# An antibody interface with a DUF6894 family protein

The target is a DUF6894 family protein from Nitrobacteraceae, possibly a single domain of it. Its binding site combines a long loop, neighbouring strands and one face of a helix.

Target sequence: MTRYFFPLLGGIRLSDDSGIDLPNRGAAIEHAARIARGVAKGTPNYAGPSRFVVVINESGEEVFRAPVQHRN

Starting antibody Fv: VH: QVQLVESGPEMRKPGESLKISCKTSGYTNKYGNIAWVRQLPGKGLQWMGIIDLYFGETRYHPSVQGHVTMSTDSSLTTAYLQWSSLKASDTGIYYCARQSFSMSSLEIRASWGQGTLVTVSS VL: DIQLTQSPDSLAVSLGERATINCKSSQSLYDSFFKKNFLAWYQHKSGQPPKLLFFWASTRASGVSDRFSGSGSGTDFTLTIDNLQAEDVALYYCQHFNGDSSNFGQGTKLEIK

Modelled complex:
């Protein structure tokens, strides 16, 4: 179990200072993708070309970005 | 324990420049955002804008767009608010704030600096 | 650009009574992904930084007395202070934090009658 953080990037940001424990990096990437799809569907103000759910590890390194994209 | 410590009071004349600071500490993750909020004499709280310390991205309220600049240092621990040319109407108290958020629990906490008094007069 | 209008601008309430402060948003603050309203309430006393009272409109922040309550959804929100105490004298603000921007309401001054 390793702690990962999932801030929303672009516009007004919800920083994620608490994070969540997940088994590995693959689980963290999948979690970010689920958030990004959900936000894109239900939170239009957060969708756009510069909008991402970012995965940050305990060392503060960015390990993945999931785009928050609107569907046409 | 998250702390935001602002720079001390400033006295300036109209037309002068100024840069005030907000130093952050106590984060497990130094990558976050800092909002600037001011209170002008006889007025309420006014949100001025926000800067992301890690990505450097800024958003300004339209009322201050083009008048102030927000920036960060190379260590990504200090946020700055800067004027190239102060006006008397800039006199007021300037707060920095950080809103902590848990994506899993949706809990929100807020941390605020103590405020910086900026006085601009002839 | 979302505007918040508070009412009243000021009110005076006797100790032990109830104070009610309203906030109206120019647009809905309800978010269907989070299932929350992007609205906060703040208390601001002279000489101190603002203090978060409620987030998501109705969720009490840590350390806030249960005499306070937040309610409402969409465009209409209410802060209620029961059994008013002297230490409740302050300015009160609603704030949205939705997407690209934020604004505060104009504030409500609460005094002891």
């Amino acid at each position: 179990m390793t702690r990962y953080f999932f801030p929303l990037l672009g516009g007004i940001r919800l920083s994620d200072d608490s994070g969540i424990d997940l088994p590995n990096r693959g689980a963290a990437i999948e979690h970010a993708a689920r958030i990004a799809r959900g936000v894109a569907k239900g939170t239009p103000n957060y969708a756009g070309p510069s909008r991402f759910v970012v995965v940050i590890n305990e060392s503060g390194e960015e390990v993945f970005r999931a785009p928050v994209q609107h569907r046409n | 324990q998250v702390q935001l410590v602002e720079s001390g009071p400033e006295m300036r004349k109209p037309g002068e420049s100024l840069k005030i600071s907000c130093k952050t500490s106590g984060y497990t993750n130094k990558y976050g955002n800092i909002a600037w909020v001011r209170q002008l004499p006889g007025k309420g709280l006014q949100w001025m804008g926000i800067i992301d310390l890690y990505f450097g991205e800024t958003r300004y309220h339209p009322s201050v767009q083009g008048h102030v600049t927000m920036s960060t240092d190379s260590s990504l621990t200090t946020a700055y608010l800067q004027w190239s040319s102060l006006k008397a109407s800039d006199t007021g108290i300037y707060y920095c704030a950080r809103q902590s958020f848990s994506m899993s629990s949706l809990e929100i906490r807020a941390s605020w600096g103590q405020g910086t008094l900026v006085t601009v007069s002839s | 650009d979302i505007q918040l209008t508070q009412s009243p601008d000021s009110l005076a309430v006797s100790l032990g009574e109830r104070a009610t402060i309203n906030c109206k948003s120019s647009q809905s603050l309800y978010d269907s992904f989070f299932k929350k309203n992007f609205l906060a309430w703040y208390q601001h006393k002279s000489g101190q930084p603002p203090k978060l009272l409620f987030f998501w409109a109705s969720t009490r922040a840590s350390g806030v007395s249960d005499r306070f309550s937040g309610s409402g959804s969409g465009t209409d929100f209410t802060l209620t202070i029961d059994n008013l105490q002297a230490e409740d004298v302050a300015l009160y603000y609603c704030q949205h934090f939705n997407g690209d921007s934020s604004n505060f309401g104009q504030g409500t001054k609460l005094e002891i009658k």

All structures here are predictions, and effects on binding are computed from them rather than measured. H: and L: mark the heavy and light chains, each numbered sequentially, and unprefixed residues belong to the target.

At the start, CDR-H3 lies along the target loop from Leu14 to Asp17, with H:Arg98 forming a salt bridge to Asp17. H:Glu57 pairs with Arg13, and CDR-L1 reaches the helix. Each variant is compared with the baseline, the best design so far.

## The strand and helix faces

H:N29H leaves computed binding about the same. In CDR-H1, H:Asn29 only grazes Phe5, Asp16 and Asp17, whereas histidine packs against Phe5. The ring contact brings no clear benefit, and the mutation is set aside.

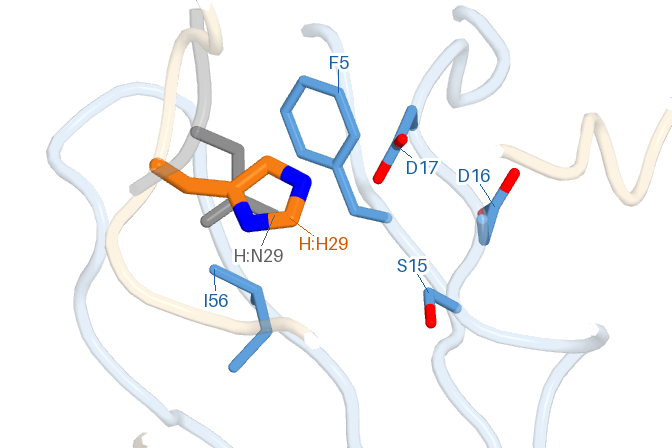
H:N29H near Phe5, Asp16 and Asp17, with the old side chain gray, the new one orange and target residues blue. The close-ups each come from a single predicted structure, whose polar contacts are dashed; the text follows the consensus of the predictions, so the two can differ.

With L:F33Y, the antibody is expected to be a stronger binder. The CDR-L1 phenylalanine covers Ile35, Gly38 and Val39, while tyrosine covers Gly38, Val39 and Gly42. Glycines leave a flat patch on a helix, which plausibly suits an aromatic ring, and the hydroxyl may be comfortable at its exposed edge. This variant becomes the baseline.

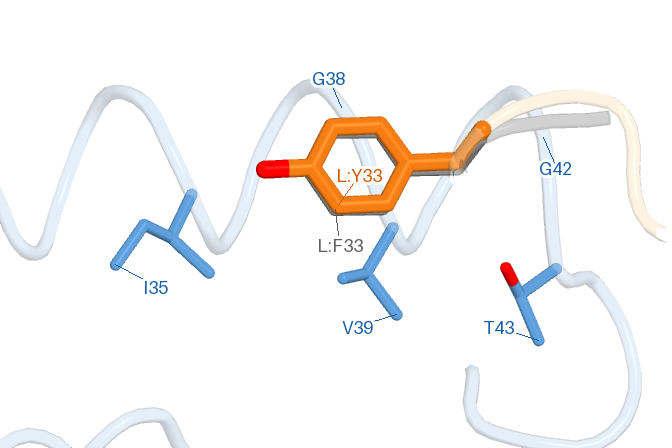
L:F33Y beside helix residues Ile35, Gly38, Val39 and Gly42.

## Around Asp17 and the target loop

The predicted effect of H:R98L/S104Y is negative. Leucine gives up the CDR-H3 salt bridge to Asp17, although H:Arg109 forms a replacement. Tyrosine, in place of a serine that skims Ser18 and Gly19, packs on Asp16 and hydrogen-bonds to His31. H:Met103 also loses its backbone hydrogen bond to Asp16. Either mutation could be responsible, and neither is kept.

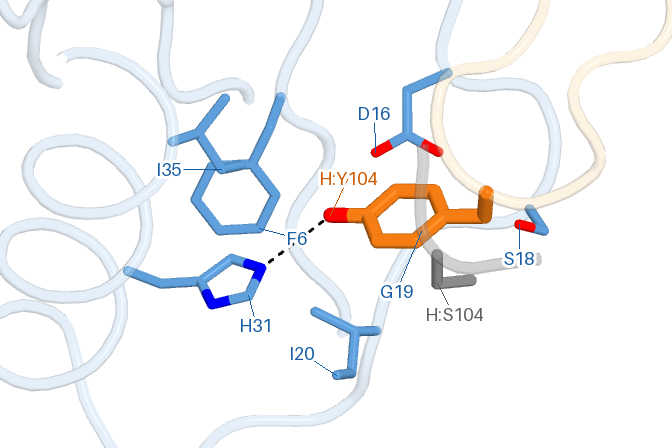
H:S104Y with Asp16, Ser18, Gly19 and His31.

H:T28R makes little difference to computed binding. The CDR-H1 threonine hardly reaches Asp17, and arginine ends up near Arg3, a like charge, instead of pairing with the acid. The baseline stands.

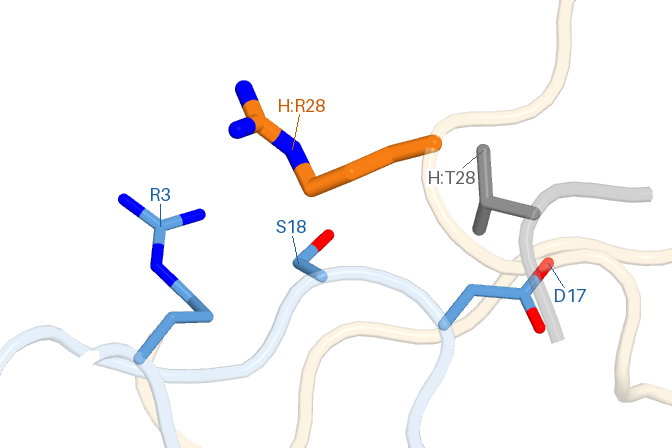
H:T28R near Arg3, Asp17 and Ser18.

For H:S104L, computed binding goes down sharply. Leucine reaches Ile20, but H:Phe101 trades its backbone hydrogen bond with Asp17 for one with Ser15, and H:Ser102 lets go of Ser18. As the earlier tyrosine variant also rearranges these loop contacts, bulk here probably pushes CDR-H3 out of position. Serine stays.

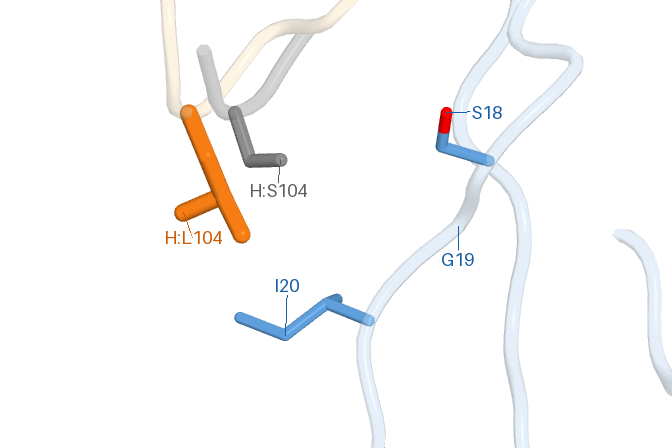
H:S104L beside Ser18, Gly19 and Ile20.

The predicted effect of L:F97W is neutral. In CDR-L3, phenylalanine brushes Tyr46, whereas tryptophan packs against Arg13. Indole rings often pair well with arginine, but this contact does not earn a place in the baseline.

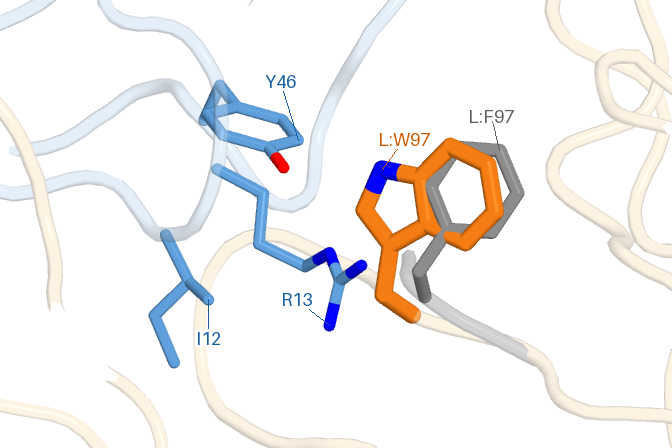
L:F97W with Ile12, Arg13 and Tyr46.

## CDR-H3 and the loops around it

H:Y54Q/Q99W/F101Y with L:Y33F is expected to be a weaker binder. Neither side chain at H:54 holds a steady contact, while H:Trp99 adds a backbone hydrogen bond with Ser15. H:Tyr101 bonds to the Phe6 backbone, but its own backbone switches from Asp17 to Ser15, and the bond from H:Met103 to Asp16 disappears. L:Phe33 returns from Gly42 to Ile35, undoing a favorable mutation. The causes cannot be separated, and the set is dropped.

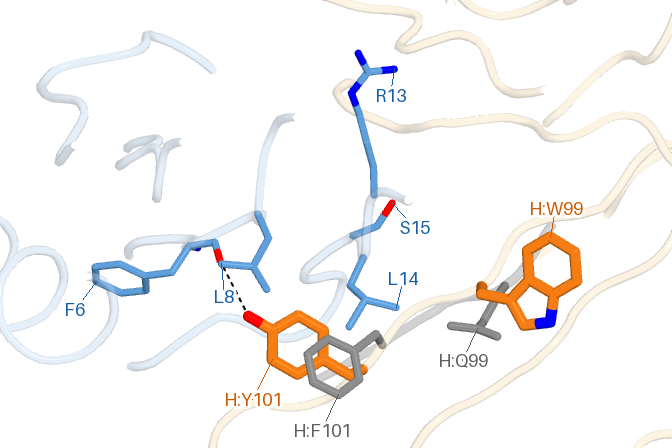
H:F101Y and H:Q99W near Phe6, Leu14 and Ser15.

Computed binding goes down steeply with H:M103F and L:Y33I, and no reliable pose emerges. In the baseline, H:Met103 packs on Asp16 and Ile35 while L:Tyr33 lies on the helix. Exchanging flexible methionine for a rigid ring, and a flat ring for a branched side chain, could spoil either fit. Both are discarded.

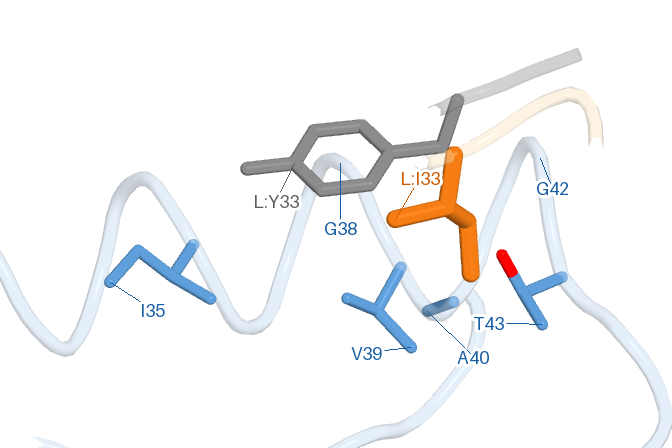
L:Y33I laid onto the earlier design's pose, beside Gly38, Val39 and Gly42.

H:I50F/F101Y with L:N98H/G99D has a negative predicted effect. In CDR-H2, H:50 moves its packing from Ile12 to Arg13, and the CDR-L3 positions touch the target only lightly before and after. H:Tyr101 again reaches the Phe6 backbone and switches from Asp17 to Ser15, while hydrogen bonds to Asp16 and Ser18 vanish. New contacts around Arg13 apparently fail to compensate, so the baseline is retained.

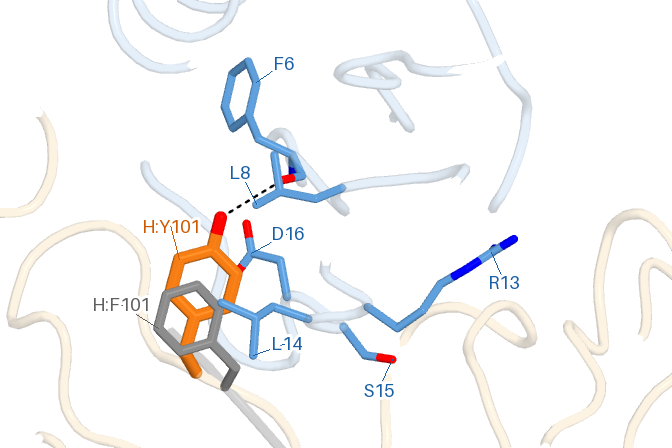
H:F101Y among Phe6, Leu14, Ser15 and Asp16.

H:G32S/N33K/Y54E with L:S32G is expected to be a much weaker binder. The heavy-chain positions previously make little or no contact, while L:Ser32 bonds to the Gly42 backbone. Lysine at H:33 would bring positive charge close to Arg13, but without a trustworthy pose that explanation is a guess. None is adopted.

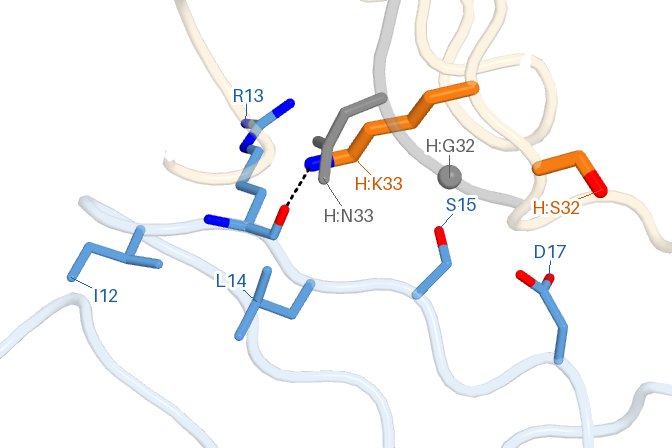
H:N33K and H:G32S near Ile12, Arg13 and Ser15.

With H:F101Y alone, computed binding goes down. The ring still packs on Leu14 but no longer on Ser15, the backbone bond moves from Asp17 to Ser15, and H:Met103 loses its bond to Asp16. Every Tyr101 variant shows those hydrogen-bond changes, suggesting that the added hydroxyl displaces the loop. Phenylalanine remains.

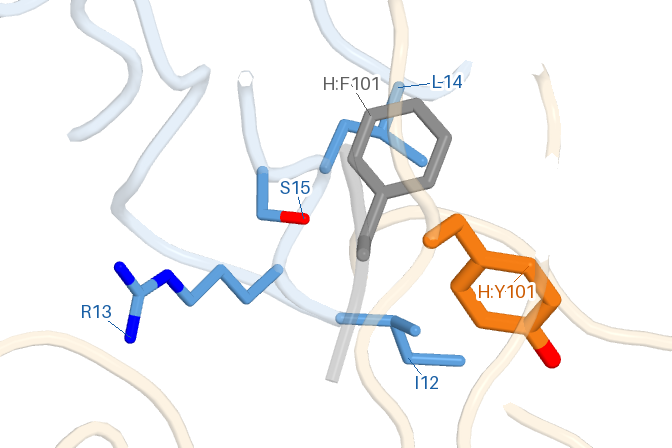
H:F101Y near Leu14 and Ser15, with the old binder laid onto the new pose.

## CDR-H1 and the wider interface

The predicted effect of H:Y31F/N33F/Q99I with L:S32G is positive. H:Tyr31 only grazes Gly60 in the baseline, whereas phenylalanine packs on Phe5, Asp17 and Ile56. H:Phe33 turns a marginal contact into packing on Arg13 and Leu14. H:Ile99 gives up a slight touch on Ser15, and L:Gly32 bonds to Gly42 through its backbone.

The pose shifts, bringing H:Tyr54 into hydrogen bonds with the Gly60 and Glu62 backbones, while L:Tyr33 leaves Gly42 and L:Asp31 leaves Thr43. Better burial of nonpolar surface is a likely explanation, although no mutation is isolated. All four enter the baseline.

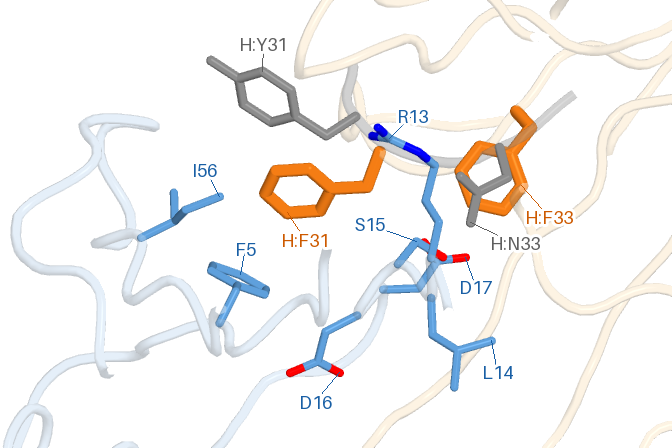
H:Y31F and H:N33F with Phe5, Arg13, Leu14, Asp17 and Ile56.

H:F101V sends computed binding far down. Valine keeps the Leu14 contact but loses the packing on Ser15 and the backbone bonds to Ser15 and Asp17. H:Met103 again releases Asp16. Taken with the tyrosine results, this suggests that phenylalanine has the size and nonpolar tip needed to seat CDR-H3, and it is retained.

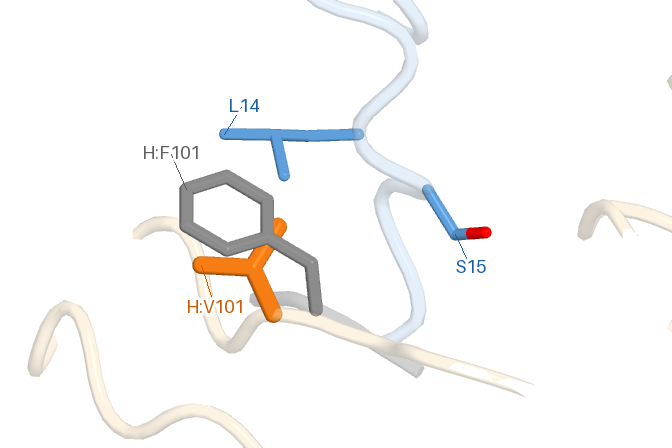
H:F101V beside Leu14 and Ser15.

Computed binding is essentially unchanged by H:E107K. Neither side chain at this CDR-H3 position steadily contacts the target, which probably explains why a charge reversal is tolerated. It is not carried forward.

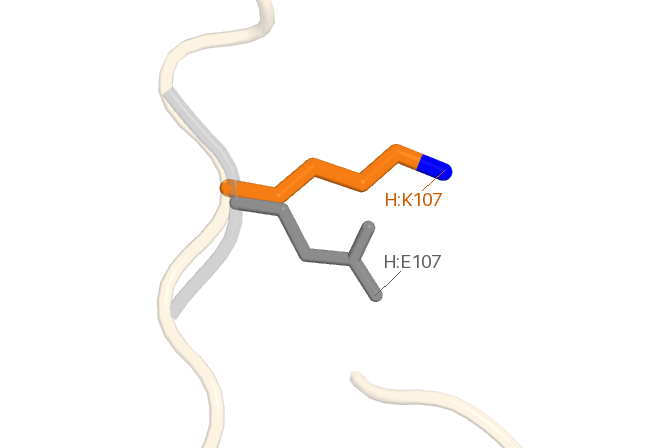
H:E107K, with no target residue close enough to draw.

H:F31Y/F33N with L:Y33F/F38Y has a strongly negative predicted effect. H:Tyr31 sits on Gly60 instead of Phe5, Asp17 and Ile56, and H:Asn33 scarcely reaches Arg13. L:Phe33 loses Ile35, while L:Tyr38 keeps Ile12 but loses Leu14. CDR-H2 also sheds packing. The result fits a need for broad nonpolar coverage without singling out any mutation, and the baseline holds.

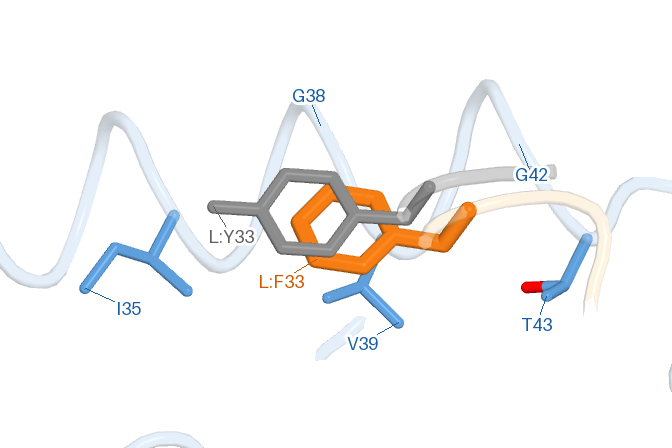
L:Y33F beside Ile35, Gly38 and Val39.

Combining H:N29H with L:T59S gives what is expected to be a weaker binder. Histidine replaces a faint Asp17 contact with packing on Phe5, while L:59 in CDR-L2 has no steady contact either way. L:Asn98 and L:Asp100 lose hydrogen bonds to the Gly11 backbone, which may contribute. The pair is rejected.

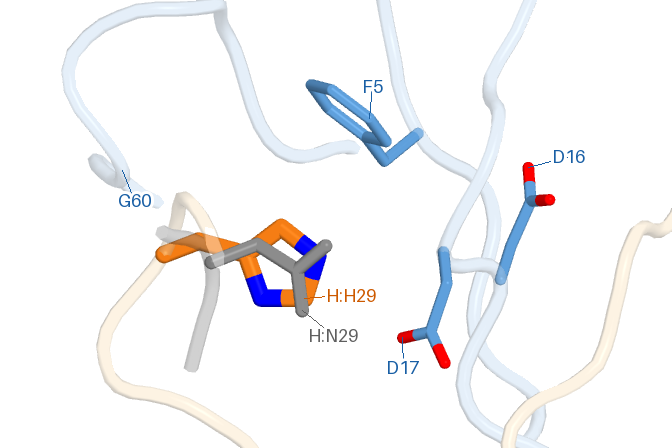
H:N29H near Phe5 and Asp17, with the old binder laid onto the new pose.

When H:N29H is paired with L:S102G, computed binding goes up. Histidine again packs on Phe5, neither residue at L:102 engages the target, and L:Asp100 loses its Gly11 bond. Glycine might relax CDR-L3, but the contacts do not explain the gain: the same histidine contact accompanies neutral, negative and positive predictions. Both mutations join the baseline.

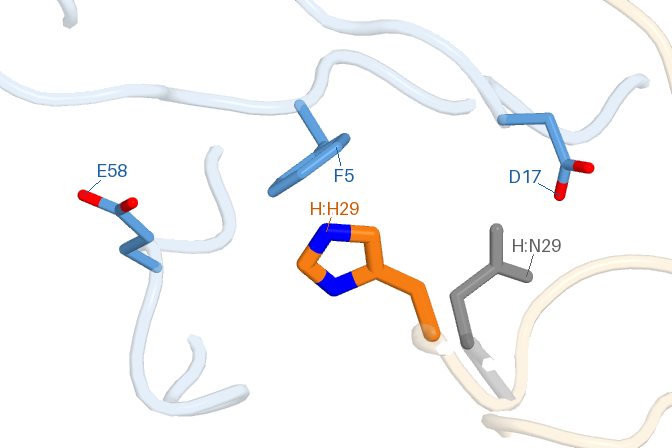
H:N29H with Phe5, Asp17 and Glu58.

## What the target wants from a binder

The best design carries H:N29H/Y31F/N33F/Q99I and L:S32G/F33Y/S102G. Its modelled interface is confident, and it is expected to be a much stronger binder than the starting antibody.

Final Fv: VH: QVQLVESGPEMRKPGESLKISCKTSGYTHKFGFIAWVRQLPGKGLQWMGIIDLYFGETRYHPSVQGHVTMSTDSSLTTAYLQWSSLKASDTGIYYCARISFSMSSLEIRASWGQGTLVTVSS VL: DIQLTQSPDSLAVSLGERATINCKSSQSLYDGYFKKNFLAWYQHKSGQPPKLLFFWASTRASGVSDRFSGSGSGTDFTLTIDNLQAEDVALYYCQHFNGDSGNFGQGTKLEIK

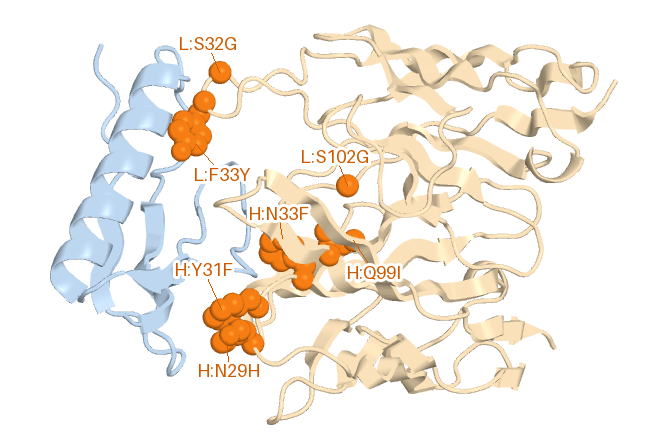
The final complex, with the target pale blue, the binder pale orange and side chains that differ from the start as orange spheres.

The predictions favor a CDR-H3 that follows the target loop closely. That means phenylalanine at H:101 against Leu14 and Ser15, backbone hydrogen bonds from H:101 and H:103, and a small serine at H:104 beside Ser18. Complementary charges flank this region, with H:Arg98 on Asp17 and H:Asp52 and H:Glu57 on Arg13, though their contributions are not isolated.

Around this core, the predictions favor aromatic rings. Tyrosine at L:33 on the helix has direct support, while phenylalanines at H:31, on Phe5 and Ile56, and H:33, on Arg13 and Leu14, are supported as part of a group. H:Tyr54 and H:Phe55 cover Ile56, Gly60, Pro7, Leu9 and Val54, and L:Phe34 and L:Phe38 close over Leu14.

The changes to avoid are tyrosine or valine at H:101, bulk at H:104 and, less certainly, positive charge at H:33. In these models, an extra contact is a poor trade if it disturbs the hydrogen bonds between CDR-H3 and the stretch from Asp16 to Ser18.